The target is a bacterial MmcQ-like protein. Its binding site is formed mostly by loops and strands, where aromatic and methionine side chains lie among several lysines.

Target sequence: MEIESLEKYLLSLKGAQGCYPFGPEAYVFKVMGKMFALTAIHNGIPSITLKCLPADGDFLVNEFASIIPGYHMNKQHWITIALTGELSESMLQDLADKSYNLVVSKLTRVNKEALSAL

Starting minibinder, 86 residues: MIVDFEVLSVERTEPDELFVKVDLIDDEGEKIEVNILMHDSDDPPNPNGYDAAYMTADPNVKLDVAKVPQSVIFEAVREAVKLANQ

Computed backbone of the complex, before any changes:
């Protein structure tokens, strides 16, 4: 899956907004002001960093060569996936959905209501 | 191995978000400037209650993230929050 297609998918999620707080080197995706994804280039290879449950992250890192503990984030709750072709488009989208839903599940009640009204 | 830090500047970009410039300092005294984007996190066991993304300020400068203890990032974030609340 090409990085541009994955970024378009991230922006299609309800209330998702992108910004470049680090400049063009990293694209940050937020829902209601909270980061749920980051895309960047790591050693010349596009990558996506996503939030996950620690047990899921441990499994994924051990199972996939392309997945490491969060390169740009805290390592307990984030993974970084190199876009090498090892992971399918559907798996990348599923992991992106899970990250988004984790972040949404932790939003304040006010922000959850604001998100649902969009 | 990164052993220390110096907060260079703190900017509040949203009510619960800070953008922080930090020098990370290795055990030889060499400095690498990084930018940190941080916001509140409800996820245990985050000891500071924040999520923080960081990158080198100069994209041509390499930083081996395996040599950056998470405790150093968390302490830098904690200091940045104190500075922002002054």

The binder's second, third and fourth strands cover a nonpolar patch around target Phe22 and Met35, and its fourth strand makes backbone hydrogen bonds with target His72. Every structure and effect described here comes from computation, and none from measurement. Each trial alters the reference, meaning the best design so far, and is compared with it.

Q: The first trial makes Asp51Leu and Ala52Gln in the binder's fourth strand. Asp51 forms a salt bridge with target Lys51 and hydrogen bonds with target Asn74 and Trp78, while Ala52 only grazes the target. What happens?

A: The variant is far inferior by the score. Leu51 rests against target Trp78 without those polar bonds, and the binder shifts. Losing the carboxylate is the likely cause, although the two substitutions are not separated.

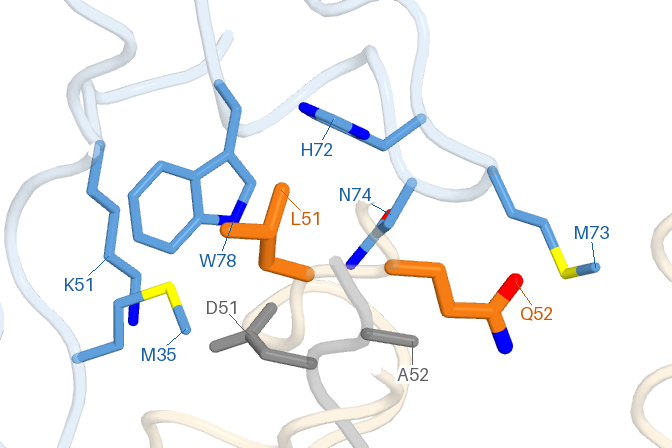
Asp51Leu and Ala52Gln near target Lys51, Asn74 and Trp78, with old side chains gray, new ones orange and target residues blue. Dashes in these pictures mark polar contacts in a single prediction; a bond that most other predictions lack is treated as absent in the text.

Q: Binder Leu37, in the third strand, touches target Pro21, Phe22 and Met35. Binder Ala53, in the fourth, touches target Phe22, Met35 and Met73. How do Leu37Ser and Ala53Tyr fare?

A: They are expected to hurt. Ser37 keeps only target Phe22, while Tyr53 trades the target's methionines for Leu38, Thr49, Tyr71 and His72. The added ring apparently cannot compensate for uncovering part of the nonpolar patch.

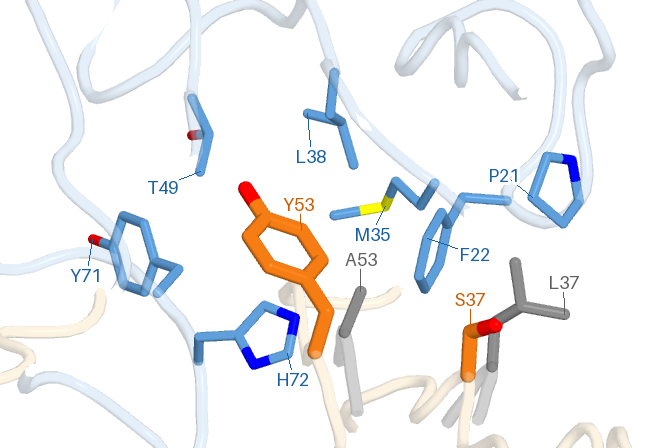
Leu37Ser and Ala53Tyr with target Pro21, Phe22, Met35 and Tyr71.

Q: Binder Asp42 sits in a loop and just brushes target Lys106. What does Asp42Trp do?

A: The score is essentially unchanged, so the reference stays. Trp42 lies against target Lys34, Lys106, Leu107 and Thr108, suggesting that extra contact here is worth little.

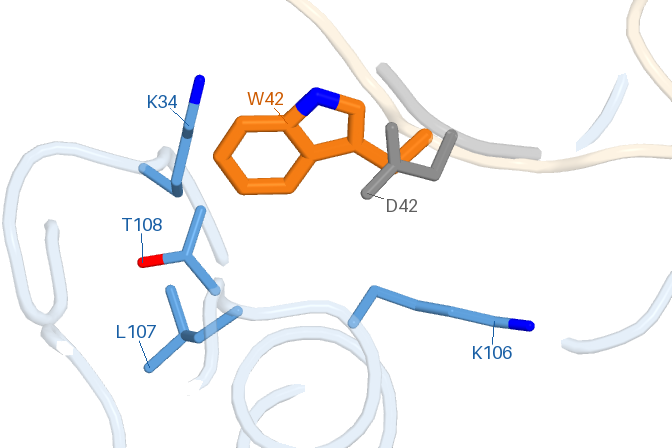
Asp42Trp beside target Lys34, Lys106, Leu107 and Thr108.

Q: Binder His39, in the third strand, touches target Lys34 and Met35 and bonds to the latter's backbone. What if His39Asn joins Asp51Leu, which replaces the partner of target Lys51?

A: This pair is inferior by the score. Asn39 bonds to the backbone of target Gly33 and Met35, Leu51 meets target Met35, His72 and Trp78, and the binder moves. Nonpolar contact again seems a poor exchange for the salt bridge.

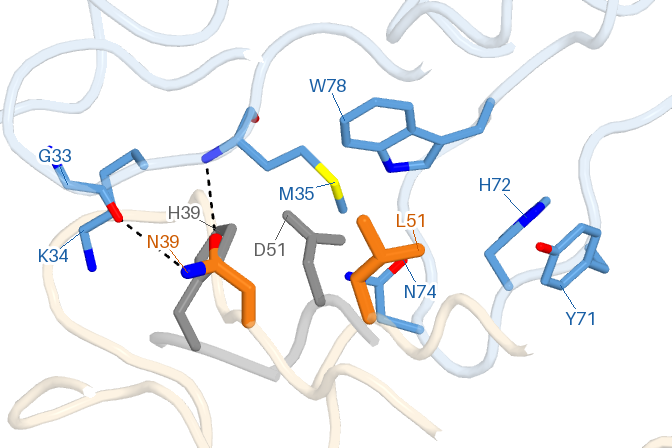
His39Asn and Asp51Leu with target Gly33, Met35, His72 and Trp78.

Q: Binder Thr56, in the fourth strand, has no lasting contact with the target. How does Thr56Pro compare?

A: It is expected to help, and it enters the reference. Pro56 makes no lasting contact either, though binder Asp43 now leans on target Lys106. The contacts offer little explanation; proline may stiffen the backbone in a useful shape.

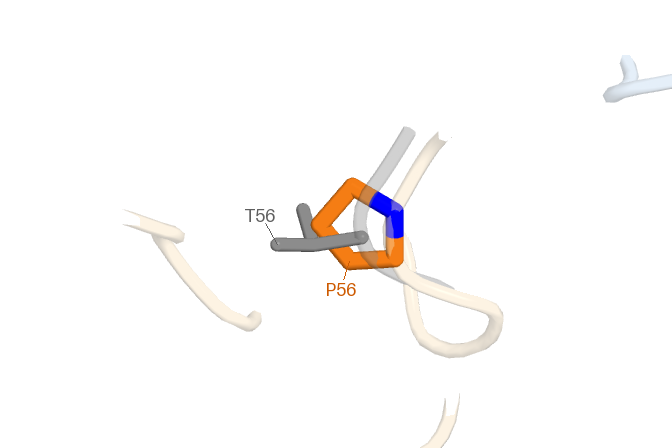
Thr56Pro, with no target residue near enough to draw.

Q: Binder Phe19, in the second strand, lies against target Pro21 and Phe22, while binder Ala52 skims target Met35 and the His72 loop. What follows from Phe19Val with Ala52Gly?

A: They are expected to hurt greatly. Val19 keeps only target Phe22, and Gly52 makes backbone bonds to target His72 and Met73. The binder shifts and its His39 loses its contacts. A smaller nonpolar side chain and a more flexible strand may both contribute.

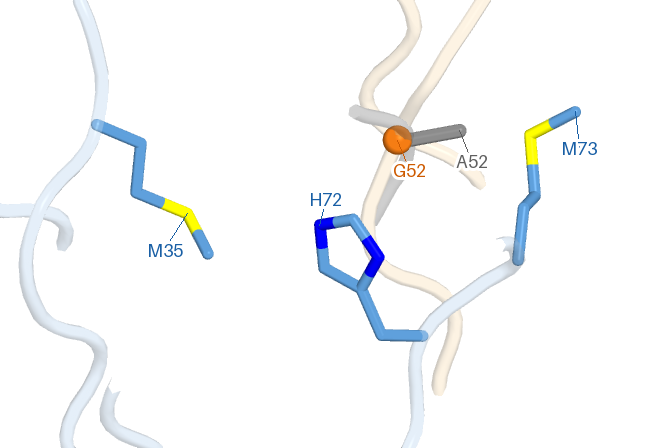
Ala52Gly near target Met35, His72 and Met73.

Q: Binder Asp43, in a loop, touches target Lys106 and shares a backbone bond with it. Binder Ala53 faces target Phe22, Met35 and Met73. What about Asp43Glu and Ala53Asn?

A: By the score, the result is far inferior. Glu43 forms a salt bridge with target Lys51, but Asn53 leaves target Phe22 and Met73 and bonds to the backbone of target Tyr71 as the binder shifts. A polar amide probably suits this nonpolar spot poorly.

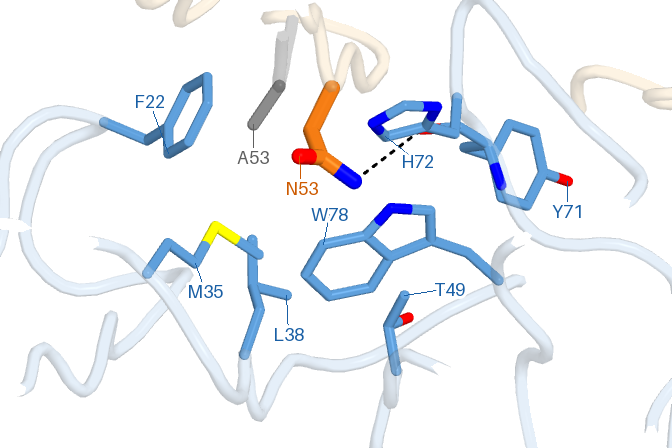
Ala53Asn with target Phe22, Met35, Tyr71 and His72.

Q: Binder Asp51 holds target Lys51 and Trp78, and Phe74 in the binder's helix touches target Asn74. Where do Asp51Ser and Phe74Gln lead?

A: They lead to a far inferior score. Ser51 hardly reaches the target, and Gln74 touches target Met73. Every variant lacking Asp51 has fallen behind, which points to the aspartate, though each carries a second substitution.

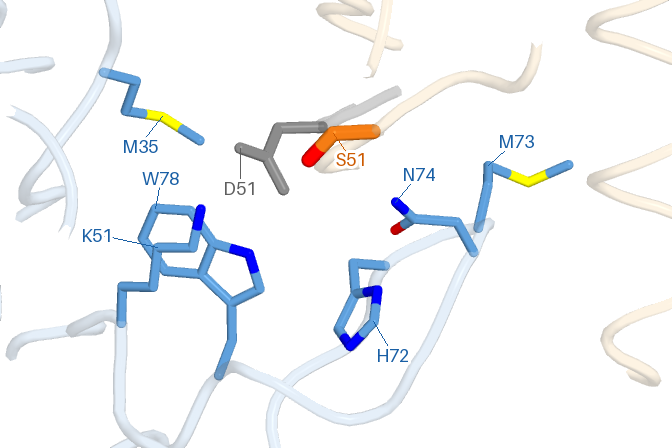
Asp51Ser near target Lys51, Asn74 and Trp78.

Q: Binder Ala52 makes only glancing contact. Gln70, in the binder's helix, touches target Asn74 and Lys75 and bonds to that lysine's backbone. What is the effect of Ala52Tyr and Gln70Glu?

A: The pair is expected to hurt. Tyr52 meets target Met73 and Asn74. Glu70 stays on target Lys75 but forms no salt bridge, so its charge may go unrewarded. The tyrosine's bulk could also be responsible.

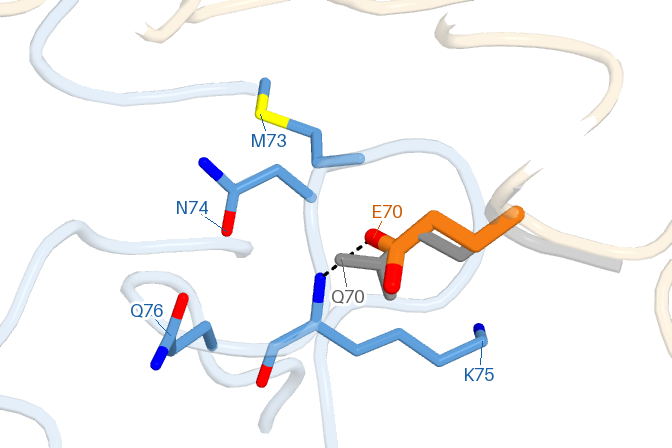
Gln70Glu beside target Asn74 and Lys75.

Q: Binder Val65, in a loop, rests on target Tyr71. How does Val65Asp do alongside Ala52Gln, at the position that skims the target's His72 loop?

A: The variant is superior by the score, and both substitutions join the reference. Asp65 keeps target Tyr71, touches target His72 and bonds to its backbone, and forms a salt bridge with target Lys75. Binder Leu63 gains backbone bonds to the same loop. Gln52 remains marginal, so the aspartate is the likelier contributor.

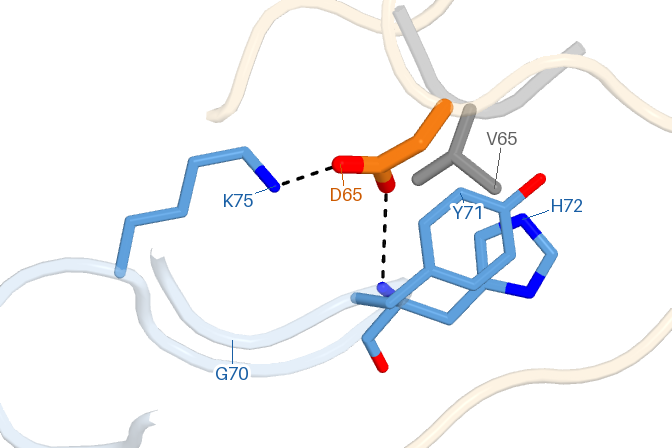
Val65Asp with target Tyr71, His72 and Lys75.

Q: Binder Ala53 touches target Phe22, Met35 and Met73, and binder Asp65 engages target Tyr71, His72 and Lys75. What comes of Ala53Met and Asp65Thr?

A: Together they are expected to hurt badly. Met53 adds target Val28 and Leu38, whereas Thr65 holds only target Tyr71. The lost salt bridge may outweigh the added packing, or methionine may crowd the interface.

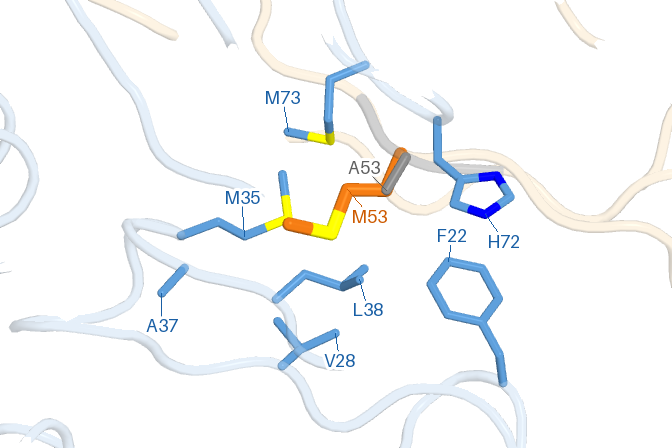
Ala53Met among target Phe22, Val28, Met35, Leu38 and Met73.

Q: Binder His39 contacts target Lys34 and Met35, and binder Gln52 lightly meets the target's His72 loop. How do His39Val and Gln52Pro compare?

A: They are inferior by the score. Val39 keeps only target Lys34, binder Leu37 loses target Met35, and Pro52 makes little contact. Proline at this position may distort the strand between binder Asp51 and Ala53.

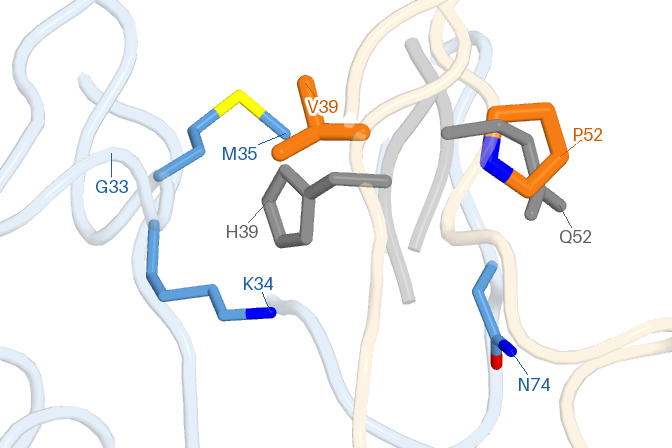
His39Val and Gln52Pro with target Lys34, Met35 and Asn74.

Q: Binder Pro45, in a loop, bonds through its backbone to target His77. What if His39Val comes with Pro45Asp instead?

A: This combination is expected to help and becomes the reference. Val39 behaves as before, and Asp45 keeps the backbone bond. The contacts do not explain the gain, though a negative charge may suit the lysine-rich surface. The comparison also casts suspicion on Pro52 in the previous trial.

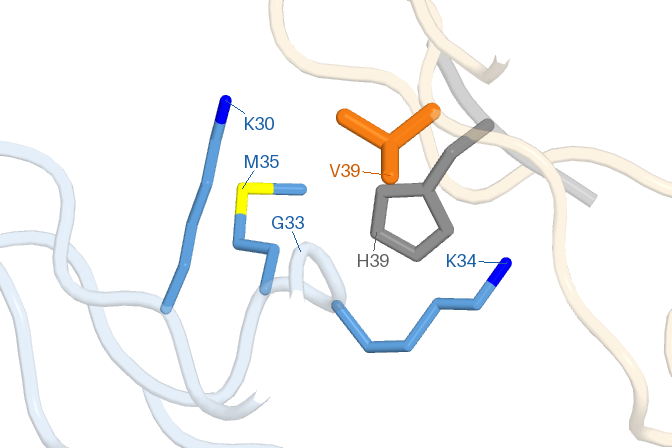
His39Val near target Lys30, Lys34 and Met35.

Q: Binder Met55, in the fourth strand, touches target Phe22, Glu25 and Ala26, while binder Asp65 pairs with target Lys75. What do Met55Leu and Asp65Tyr bring?

A: The score marks them as inferior. Leu55 adds target His72 and Tyr65 reaches target His42, but the salt bridge disappears, along with hydrogen bonds from binder Asp51, Leu63 and Gln70. Charge seems more useful than bulk at position 65.

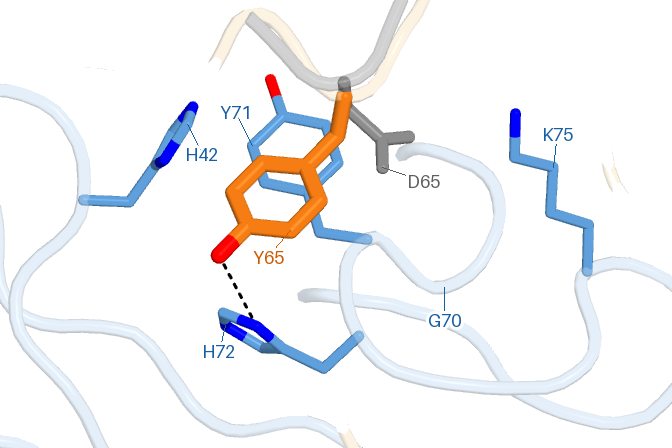
Asp65Tyr with target His42, Tyr71, His72 and Lys75.

Q: Binder Phe19 covers target Pro21 and Phe22, and binder Pro56 now just grazes target His72. What happens with Phe19Ala and Pro56His?

A: The variant is far inferior by the score. It cannot be placed on the target with confidence, so its contacts are unknown. Removing the aromatic ring and giving up the proline are both plausible causes.

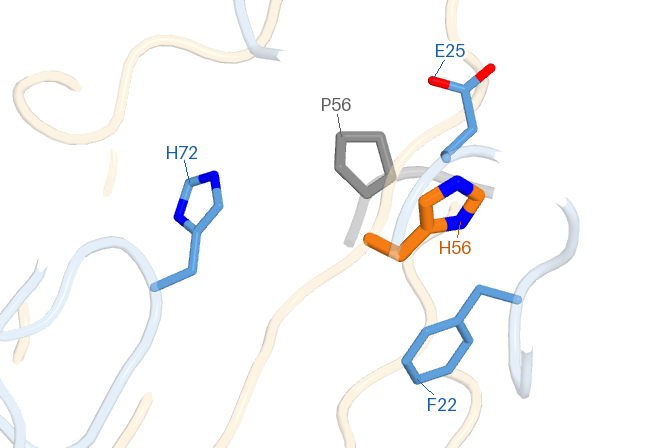
Pro56His with target Phe22, Glu25 and His72.

Q: In the binder's third strand, Leu37 touches target Pro21, Phe22 and Val28, and Val39 touches target Lys34. How do Leu37Glu and Val39Asp fare?

A: They are expected to hurt. Glu37 and Asp39 form salt bridges with target Lys30 and Lys34 respectively, but binder Phe19 loses target Phe22. Placing charge against the nonpolar patch probably costs more than the bridges return.

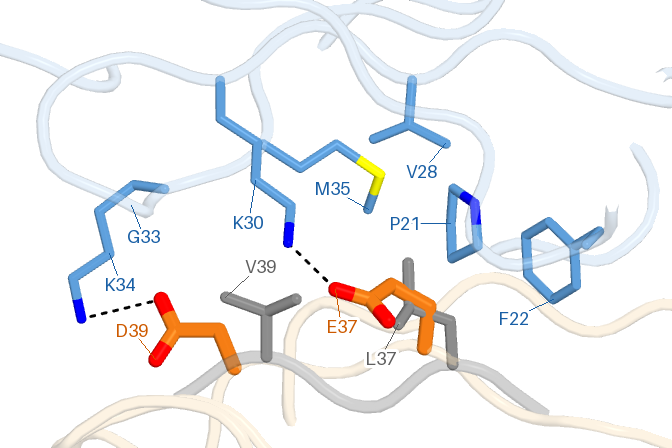
Leu37Glu and Val39Asp near target Phe22, Lys30 and Lys34.

Q: Glu75, in the binder's helix, has no persistent target contact. What does the charge reversal Glu75Lys do?

A: It comes out about level and is not kept. The new lysine also makes no persistent contact, which may explain the tolerance, although binder Asp51 loses its hydrogen bond to target Trp78.

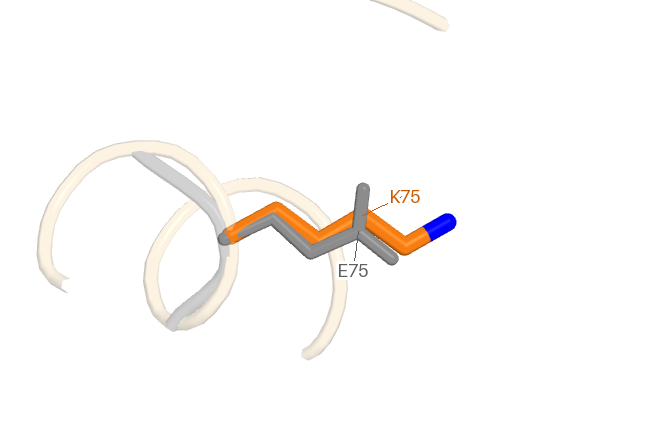
Glu75Lys, with no target residue within drawing range.

Q: Binder Ile32, in the third strand, makes no steady contact, and binder Gln52 only brushes the target. What about Ile32Pro with Gln52Ala?

A: The pair is expected to be roughly neutral, and the reference stands. Neither new residue engages the target appreciably. This supports the inference that Val65Asp mattered more than Ala52Gln when they arrived together.

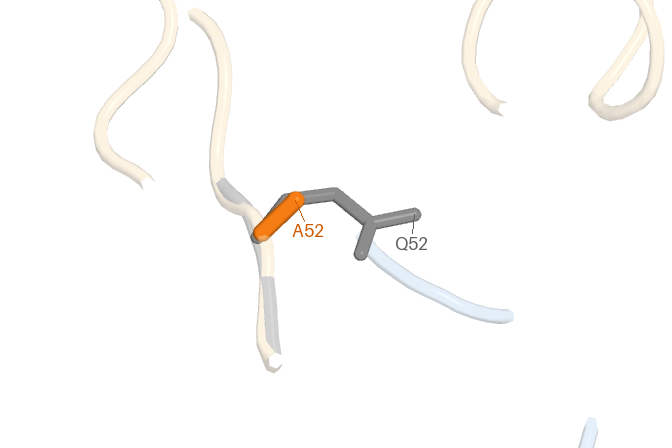
Gln52Ala, with no target residue close enough to appear.

Q: Binder Asp40, in the third strand, bonds through its backbone to target Lys34, and binder Asn46, in a loop, skims target His77. What results from Asp40Lys and Asn46Val?

A: The variant is superior by the score, and both are kept. Lys40 preserves the backbone bond, and Val46 just reaches target Lys51. These contacts do not account for the gain, and neither substitution can be credited alone.

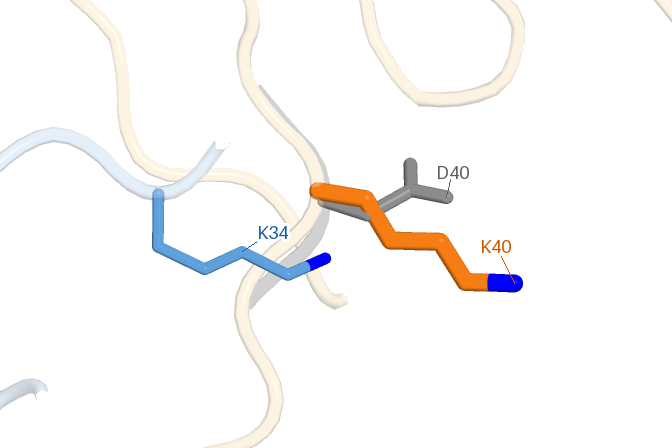
Asp40Lys beside target Lys34.

This last variant is the best overall and is far superior to the start by the score, with a confidently predicted interface. It carries His39Val, Asp40Lys, Pro45Asp, Asn46Val, Ala52Gln, Thr56Pro and Val65Asp.

Final sequence: MIVDFEVLSVERTEPDELFVKVDLIDDEGEKIEVNILMVKSDDPDVPNGYDQAYMPADPNVKLDDAKVPQSVIFEAVREAVKLANQ

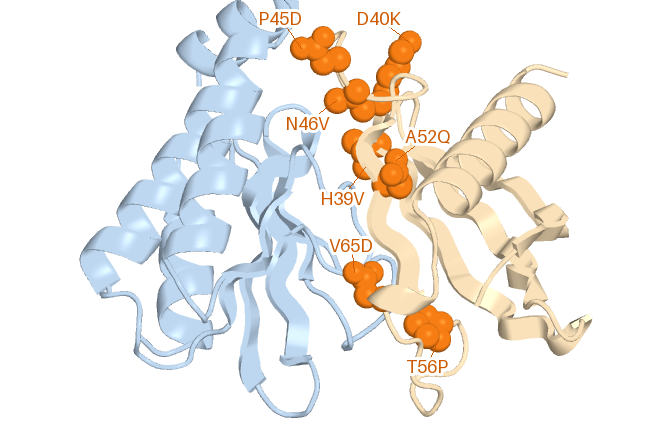
The final complex, with the target pale blue, the binder pale orange and side chains that differ from the start as orange spheres.

The predictions favor a nonpolar center bordered by well-placed acids. Over target Pro21, Phe22, Val28 and Met73, that means an aromatic ring at binder position 19, a leucine at 37 and a small alanine at 53, with binder Met55 alongside and binder Tyr54 pairing its backbone with target His72. Aspartate is favored at binder position 51, facing target Lys51 and Trp78, and at 65, facing target His72 and Lys75. Binder Asp16, Glu17 and Asp43 add salt bridges to target Lys34, Lys30 and Lys51. Proline is favored at binder position 56, the only gain traced to a single substitution.

The other preferences rest on paired substitutions and are less certain. They argue against shrinking binder Phe19, putting polar groups at 37 or 53, enlarging Ala53, or replacing Asp51 or Asp65. At position 52, alanine or glutamine looks safer than glycine, proline or tyrosine. Added contacts and salt bridges are not expected to help when they come at the expense of the nonpolar center or those aspartates.